Engineer: The target is an N-acetyltransferase domain-containing protein from Neisseriaceae.
Target sequence: MSEKIILPVLSLGGVRLEPLDVHHETGLREAVCDGEVWKLGVTSAPHPDRVADYIGTALATRLAFAVVDEEAGRVVGTTAYYHFEPQIPRLDIGFTWYAASARRTRINTCCKIMLLDSAFDVLACRCVGWRTDILNLASQRAIERLGAEKDGVLRMHMLRKDGSVRDTVVYSMLREDWCKNREILTGRLAGYGVQV
Starting binder, a nanobody numbered straight along its chain: QVQLVESGGGLVQAGGSLRLSCAASGYTSSIKYMGWYRQAPGKERELVAGIILDIGMTYYADSVKGRFTISRDNAKNTVYLQMNSLKPEDTAVYYCAAGGRRLPRPEYWGQGTQVTVSS

This is the structural model for those sequences.
Amino acid sequence: MSEKIILPVLSLGGVRLEPLDVHHETGLREAVCDGEVWKLGVTSAPHPDRVADYIGTALATRLAFAVVDEEAGRVVGTTAYYHFEPQIPRLDIGFTWYAASARRTRINTCCKIMLLDSAFDVLACRCVGWRTDILNLASQRAIERLGAEKDGVLRMHMLRKDGSVRDTVVYSMLREDWCKNREILTGRLAGYGVQV
Amino acid sequence: QVQLVESGGGLVQAGGSLRLSCAASGYTSSIKYMGWYRQAPGKERELVAGIILDIGMTYYADSVKGRFTISRDNAKNTVYLQMNSLKPEDTAVYYCAAGGRRLPRPEYWGQGTQVTVSS
């Protein structure tokens, strides 16, 4: 009998990550409508009418969180761990999207710190990975700003929703890199006015 | 090297509140994590809440989310566990724990304080 990983509730800087559940449906629908996030071609964000199905798929296939802005009192997005390989151990972070109003705020930085501290320090991962579409330049720059290394490109990796074929850029960060990169990220919180 | 002293346990009615405190003394510059574990009779000790002292990142067991809040006062080397909406199943000995890594891997334990929630 395999044991399932039970995700914790994490909080930092007025941002909470809590395990995704069916009760987040209304909040995620509101979040995806903030800036019509589902219309961005390279995101995983669902159409508002498909949020319930999106949650069902997330619960079946990955270790997903709802992202809650505690100051605004609302769900502002979602993120997940996936591809957990317990024998290494390692995992990937992805399926991340935010309401437009939550972008360019402390939200993403807080989430990255919480997810990486948890992955490296709680789950004892030796490596964390990211995968993103070669056309998603914003995602690539964001991952590189974390201090992740580009491992390569998977050619003709998968289909996009429009039927075109996606090349996927692969990144990683090792546990020994996290201490330095963590200092950089926590310094960015001061730029958002987050007291630590 | 590091000593942890808990206080604030006791008997409370279901639905009530308690606040636990844990003061750390000794070589406290070596600790980076403090937290609370609990152990009910016949069960294994389980993590309830934790806090990473340098940035205030917190962990909660799903069973206590929304009801319990961990906080810190770094000037006093003290962490608190505010326990609201208590249920009989929260009855346990609560242990303060601390460690020198950011991981919730305790190296130091307190003596424990009993929390009893009556129906």
The structures and the binding effects discussed here are all computed: plausible estimates from a structure prediction model, with nothing measured at the bench. The starting design is the first reference. I'm worried P104A might wreck binding. Should I be?

Analyst: No, P104A is predicted to enhance binding, and by a large margin. Position 104 is in CDR3, where the binder's proline rests against the target's Val122, and the smaller alanine keeps that contact. Elsewhere, the binder's Ile52 gains contact with target Asp117, while Arg102 loses its salt bridges to target Asp117 and Asp121. Those contacts don't explain so large a gain. P104A joins the reference.

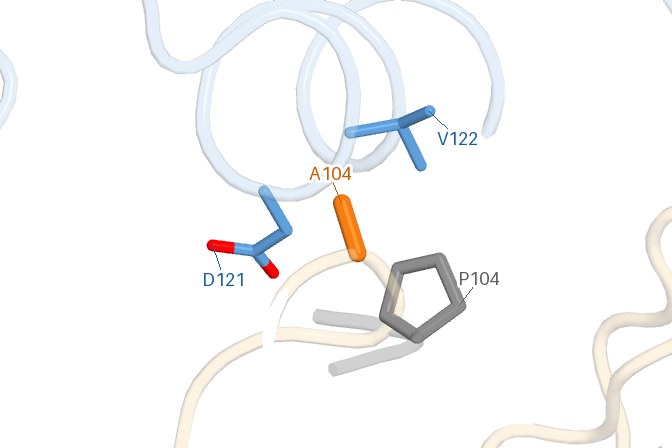
P104A in close-up, with the old side chain in gray, the new one in orange, and target residues Asp121 and Val122 in blue. Here and below, any dashes link polar atoms that lie close in one sampled model; the description keeps to bonds found in a majority of the models.

Engineer: What does the combination of I52L, I55F and T58L do to binding?

Analyst: It is predicted to weaken binding greatly. All three mutations are in CDR2. In the reference, Ile52 touches target Asp117, Ile55 sits against Leu12, Thr186 and Val196, and Thr58 shares a backbone-to-backbone hydrogen bond with Ser11. The model finds no trustworthy placement for the variant, so its new contacts can't be read. Phenylalanine's extra bulk at 55 may fit poorly, but the step doesn't separate the three. The reference stays.

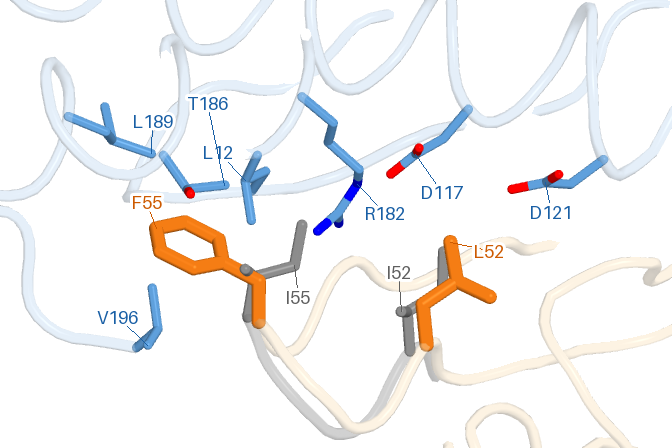
I52L and I55F in close-up, with target residues including Leu12, Asp117, Thr186 and Val196.

Engineer: Would you be able to tell me whether M57L damages the interface between this binder and the target?

Analyst: Yes, binding likely suffers, with a large predicted drop. Met57, in CDR2, lies against the target's Leu10, Leu12, Met114 and Asp117. Leucine keeps most of that and picks up Ile113, but loses Leu10. Methionine's longer side chain may suit this reference better, though the contact change looks small for such a loss. Met57 stays.

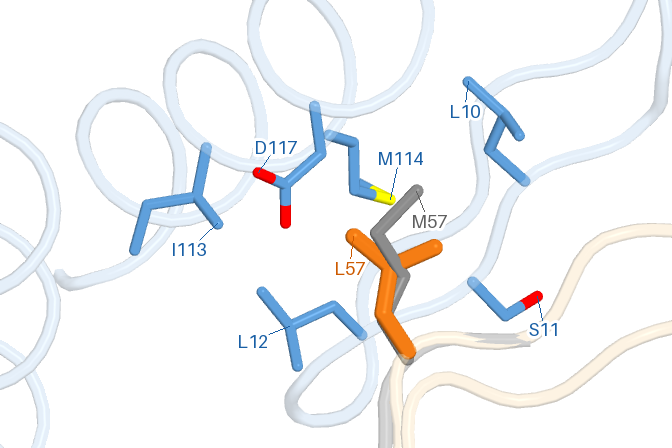
M57L in close-up, with target residues Leu10, Ser11, Leu12, Ile113, Met114 and Asp117.

Engineer: Gain, loss or no change from M57V, L103M and A104P together?

Analyst: Loss, and a large one by prediction. In the reference, Met57 covers the target's Leu10, Leu12, Met114 and Asp117, while Leu103 and Ala104 in CDR3 both touch Val122. The variant has no reliable modelled placement. Valine is smaller than methionine and may cover less of that greasy patch, and A104P also restores the starting proline, but the blame can't be divided. None of the three is kept.

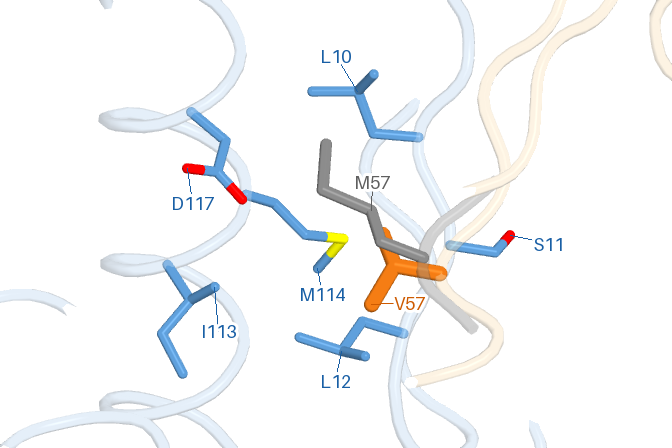
M57V in close-up, laid onto the earlier design's pose, with target residues Leu10, Ser11, Leu12, Ile113, Met114 and Asp117.

Engineer: I'm worried G56F might wreck binding. Should I be?

Analyst: No, it seems to leave predicted binding about where it was. Gly56, in CDR2, makes only slight contact with target Ser11, and so does phenylalanine, so the added ring probably finds little to hold. In CDR3, Arg101 gains contact with target Arg182 while Ala104 loses Val122. With no clear advantage, the reference keeps Gly56.

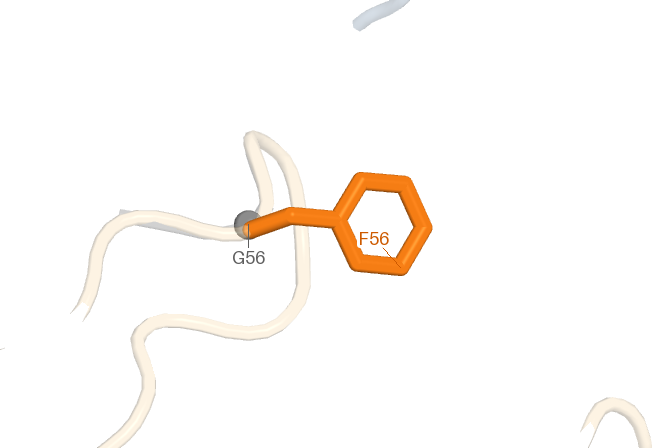
G56F in close-up, with no target residue near enough to be drawn.

Engineer: What does Y59S do to binding?

Analyst: It is predicted to weaken binding greatly. Tyr59, at the end of CDR2, lies against the target's Pro8, Leu10 and Val122. Serine has only faint contact with Pro8, Val9 and Leu10, and none with Val122. The likely reason is lost size: a small polar side chain can't replace a broad aromatic one on this greasy surface. Tyr59 stays.

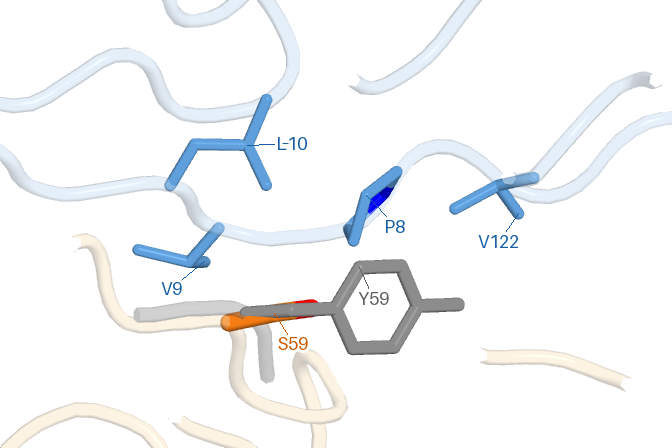
Y59S in close-up, with target residues Pro8, Val9, Leu10 and Val122.

Engineer: Would you be able to tell me whether M57E, T58D and R102E together damage the interface?

Analyst: Yes, binding likely suffers, with a large predicted loss. The reference has Met57 against Leu10, Leu12, Met114 and Asp117 of the target, Thr58 in its backbone hydrogen bond with Ser11, and Arg102 of CDR3 near Arg175, a like charge. No dependable placement emerges for the variant. Glutamate at 57 would probably bring negative charge close to target Asp117, but the three mutations aren't tested apart. The reference is unchanged.

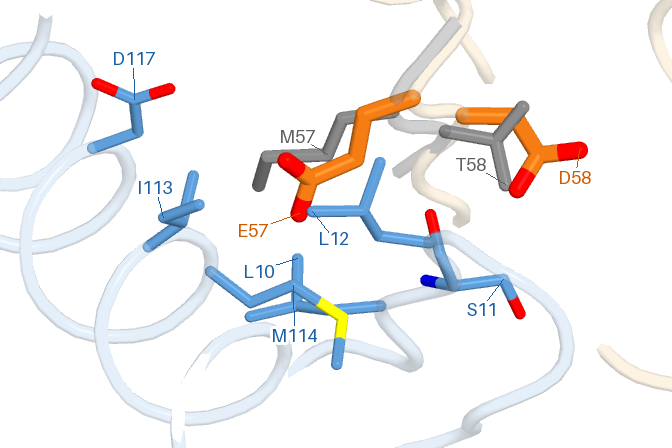
M57E and T58D in close-up, laid onto the earlier design's pose, with target residues including Ser11, Leu12, Met114 and Asp117.

Engineer: Gain, loss or no change from D54L?

Analyst: Loss, again large in the predictions. Asp54, in CDR2, forms a salt bridge with the target's Arg182. Leucine carries no charge and can't make that pairing, which probably accounts for much of the drop. The model also no longer places the binder with confidence. Asp54 stays.

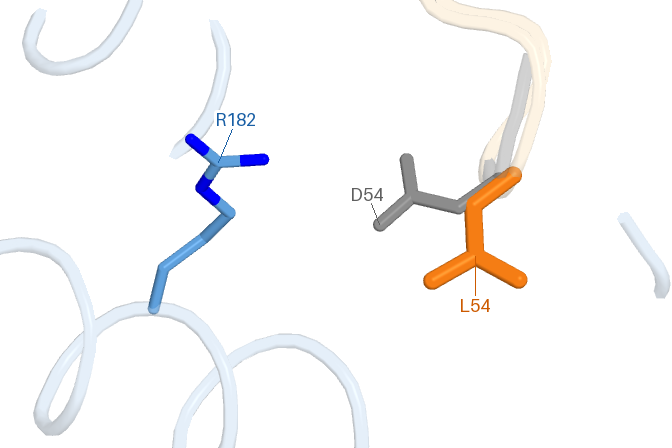
D54L in close-up, with target residue Arg182.

Engineer: I'm worried D54E might wreck binding. Should I be?

Analyst: Yes, binding is predicted to worsen, plainly though less drastically than with D54L. Glutamate keeps the negative charge, yet the salt bridge with target Arg182 disappears, leaving only a faint contact with Val196. Its longer side chain probably doesn't suit this spot. In CDR3, Leu103 gains a hydrogen bond from its backbone to Asp121 but loses its contact with Val122. Asp54 stays in the reference.

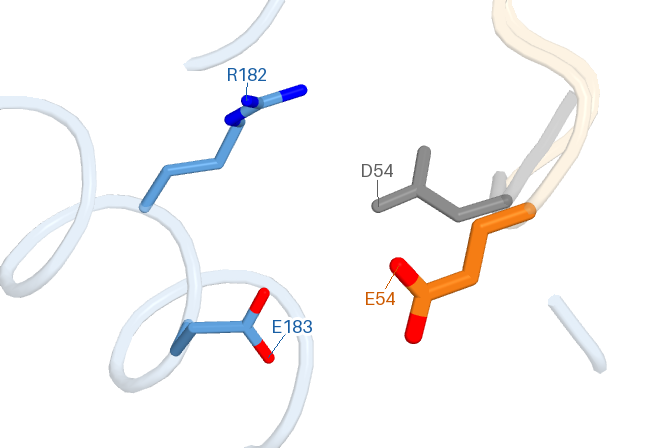
D54E in close-up, with target residues Arg182 and Glu183.

Engineer: What does the combination of I55Q, T58R and Y59F do to binding?

Analyst: It is predicted to weaken binding greatly. Before the change, Ile55 sits against the target's Leu12, Thr186 and Val196, Thr58 holds Ser11 through the backbone, and Tyr59 covers Pro8, Leu10 and Val122. Afterwards the model offers no placement worth interpreting. Glutamine's polar side chain is probably a poor match for Leu12 and Val196, but the step can't show which mutation does the harm. All three are dropped.

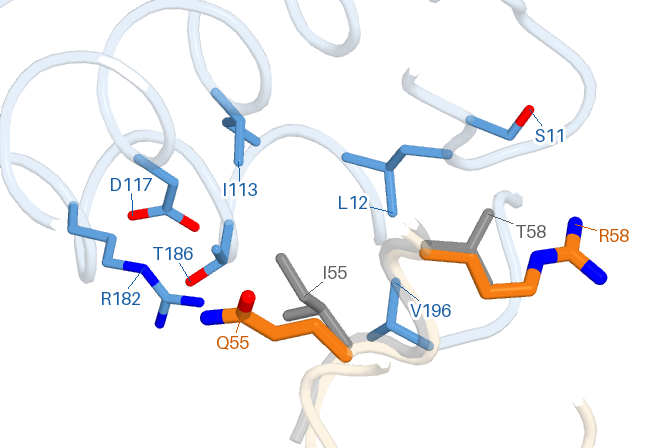
I55Q and T58R in close-up, laid onto the earlier design's pose, with target residues including Ser11, Leu12, Thr186 and Val196.

Engineer: Would you be able to tell me whether T58K damages the interface?

Analyst: No, it likely benefits binding, with a large predicted gain. Lysine keeps the backbone-to-backbone hydrogen bond with target Ser11 that threonine makes. The only other recorded shift is that the binder's Asp62 now touches target Ile6. Neither observation explains the size of the improvement. T58K joins P104A in the reference.

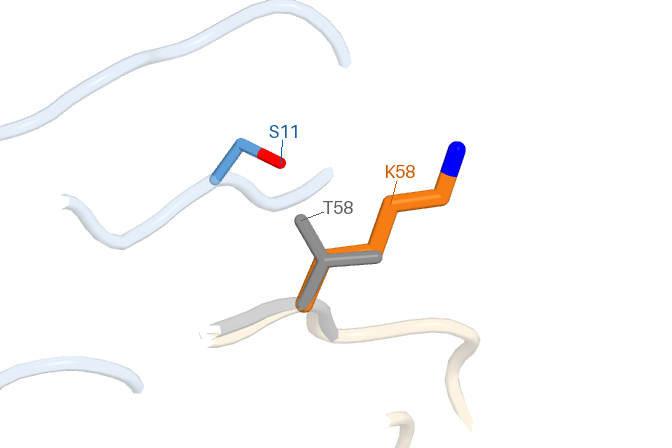
T58K in close-up, with target residue Ser11.

Engineer: Gain, loss or no change from I52T, M57L and L103I together?

Analyst: Gain, a plain one by prediction. Thr52 has only light contact with target Asp117 and Arg182, where Ile52 rested on Asp117. Leu57 trades Leu10 for Ile113 and keeps Leu12, Met114 and Asp117. Ile103 sits against Asp121, where Leu103 made a backbone hydrogen bond. Threonine's polarity may suit its charged neighbours, but credit can't be assigned. M57L alone did badly in an earlier reference, so its effect seems to depend on context. All three are carried forward.

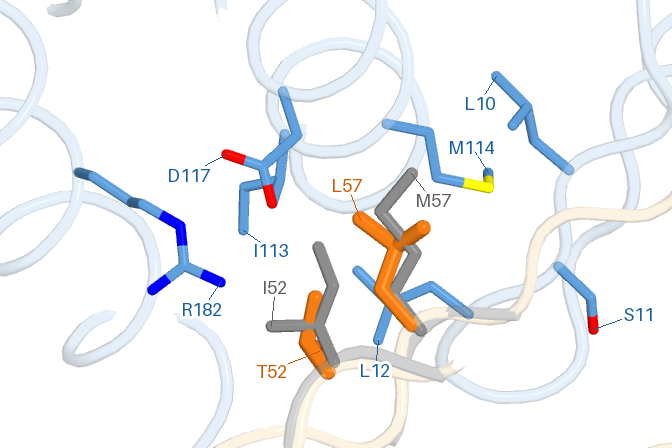
I52T and M57L in close-up, with target residues including Leu12, Ile113, Asp117 and Arg182.

Engineer: I'm worried I103L might wreck binding. Should I be?

Analyst: No, predicted binding stays about the same. Ile103 touches target Asp121, while leucine shifts to Val122. The two side chains are similar in size and both greasy, which probably explains the tolerance. It also suggests that L103I contributed little to the previous gain. The reference keeps Ile103.

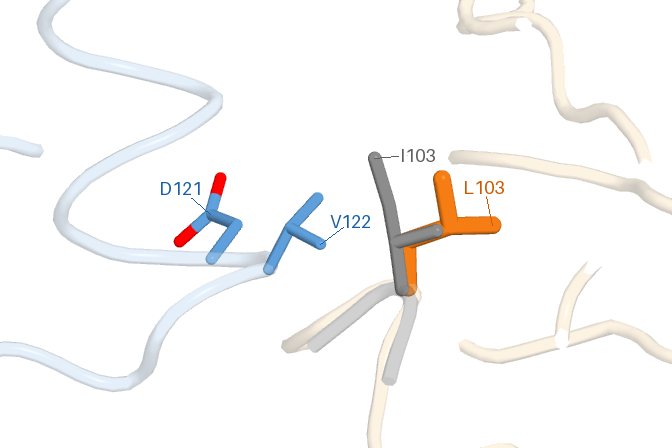
I103L in close-up, with target residues Asp121 and Val122.

Engineer: What does the combination of I31L, L57I and G99A do to binding?

Analyst: It is predicted to weaken binding, plainly but not drastically. Ile31 in CDR1 and Gly99 in CDR3 have no steady target contact before or after. At 57, isoleucine keeps Leu12 and Asp117 but loses Ile113 and Met114, a possible reason for the drop, though the mutations aren't separated. New contacts, a Tyr33 hydrogen bond to target Asp121 and Asp62 against Pro19, don't make up for it. The reference stays.

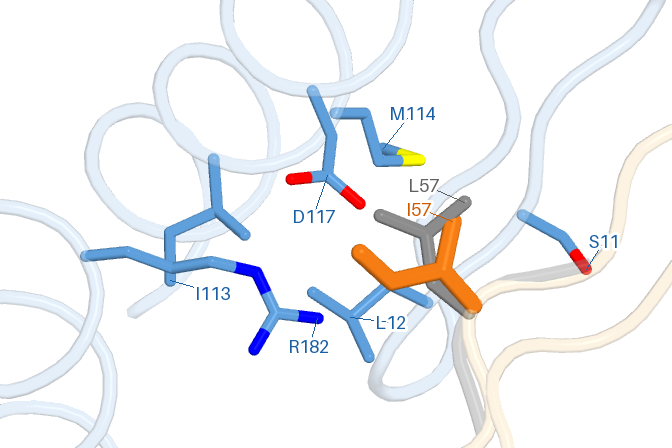
L57I in close-up, with target residues including Leu12, Ile113, Met114 and Asp117.

Engineer: Would you be able to tell me whether I55V, G56Y and R101I together damage the interface?

Analyst: Yes, binding likely suffers, with a large predicted loss. In the reference, Ile55 fills the space by Leu12, Thr186 and Val196, Gly56 only grazes Ser11 and Leu12, and Arg101 in CDR3 lies against Cys179. The variant's placement is too uncertain to read. Valine is smaller than isoleucine and may fill less of that space, but the other two mutations could matter as much. None is adopted.

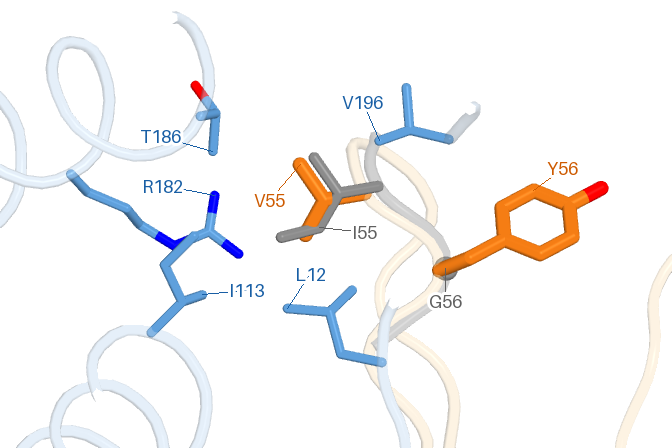
I55V and G56Y in close-up, with target residues including Leu12, Arg182, Thr186 and Val196.

Engineer: Which design comes out best overall?

Analyst: The reference carrying I52T, M57L, T58K, L103I and P104A. It is predicted to bind far better than the starting design.
Final design: QVQLVESGGGLVQAGGSLRLSCAASGYTSSIKYMGWYRQAPGKERELVAGITLDIGLKYYADSVKGRFTISRDNAKNTVYLQMNSLKPEDTAVYYCAAGGRRIARPEYWGQGTQVTVSS

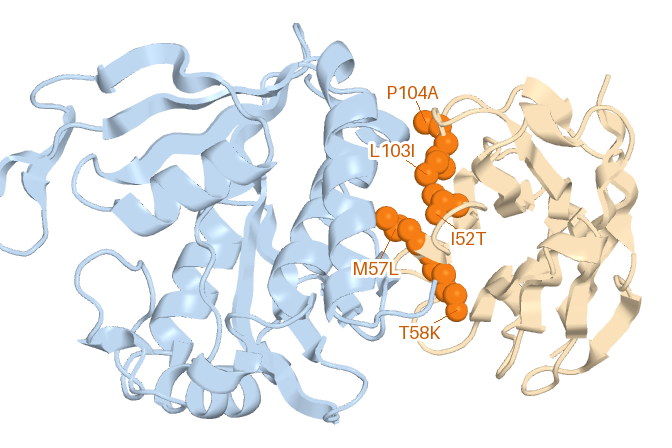
The whole final complex, with the target in pale blue, the binder in pale orange, and the side chains that differ from the start as orange spheres.

Engineer: So what does this target want from a binder?

Analyst: The predictions favor a CDR2 that pairs one well-placed acid with greasy and aromatic cover. Position 54 wants aspartate facing target Arg182: glutamate is predicted to be worse, and leucine much worse. Position 59 wants a large aromatic side chain over Pro8, Leu10 and Val122. Serine fails there, while phenylalanine is tried only within a losing group.

Isoleucine remains the favored choice at 55, against Leu12, Thr186 and Val196, though its alternatives also appear only in losing groups. At 57, leucine is favored alongside Thr52, Lys58 and Ile103, but not by itself in the earlier reference. An acid there, near Asp117, looks risky without being proven so.

Lysine at 58 and alanine at 104 bring large predicted gains that the contacts leave unexplained. Position 103 accepts isoleucine or leucine, and 56 tolerates glycine or phenylalanine. What the predictions most clearly advise against is losing the acid at 54 or shrinking the side chain at 59.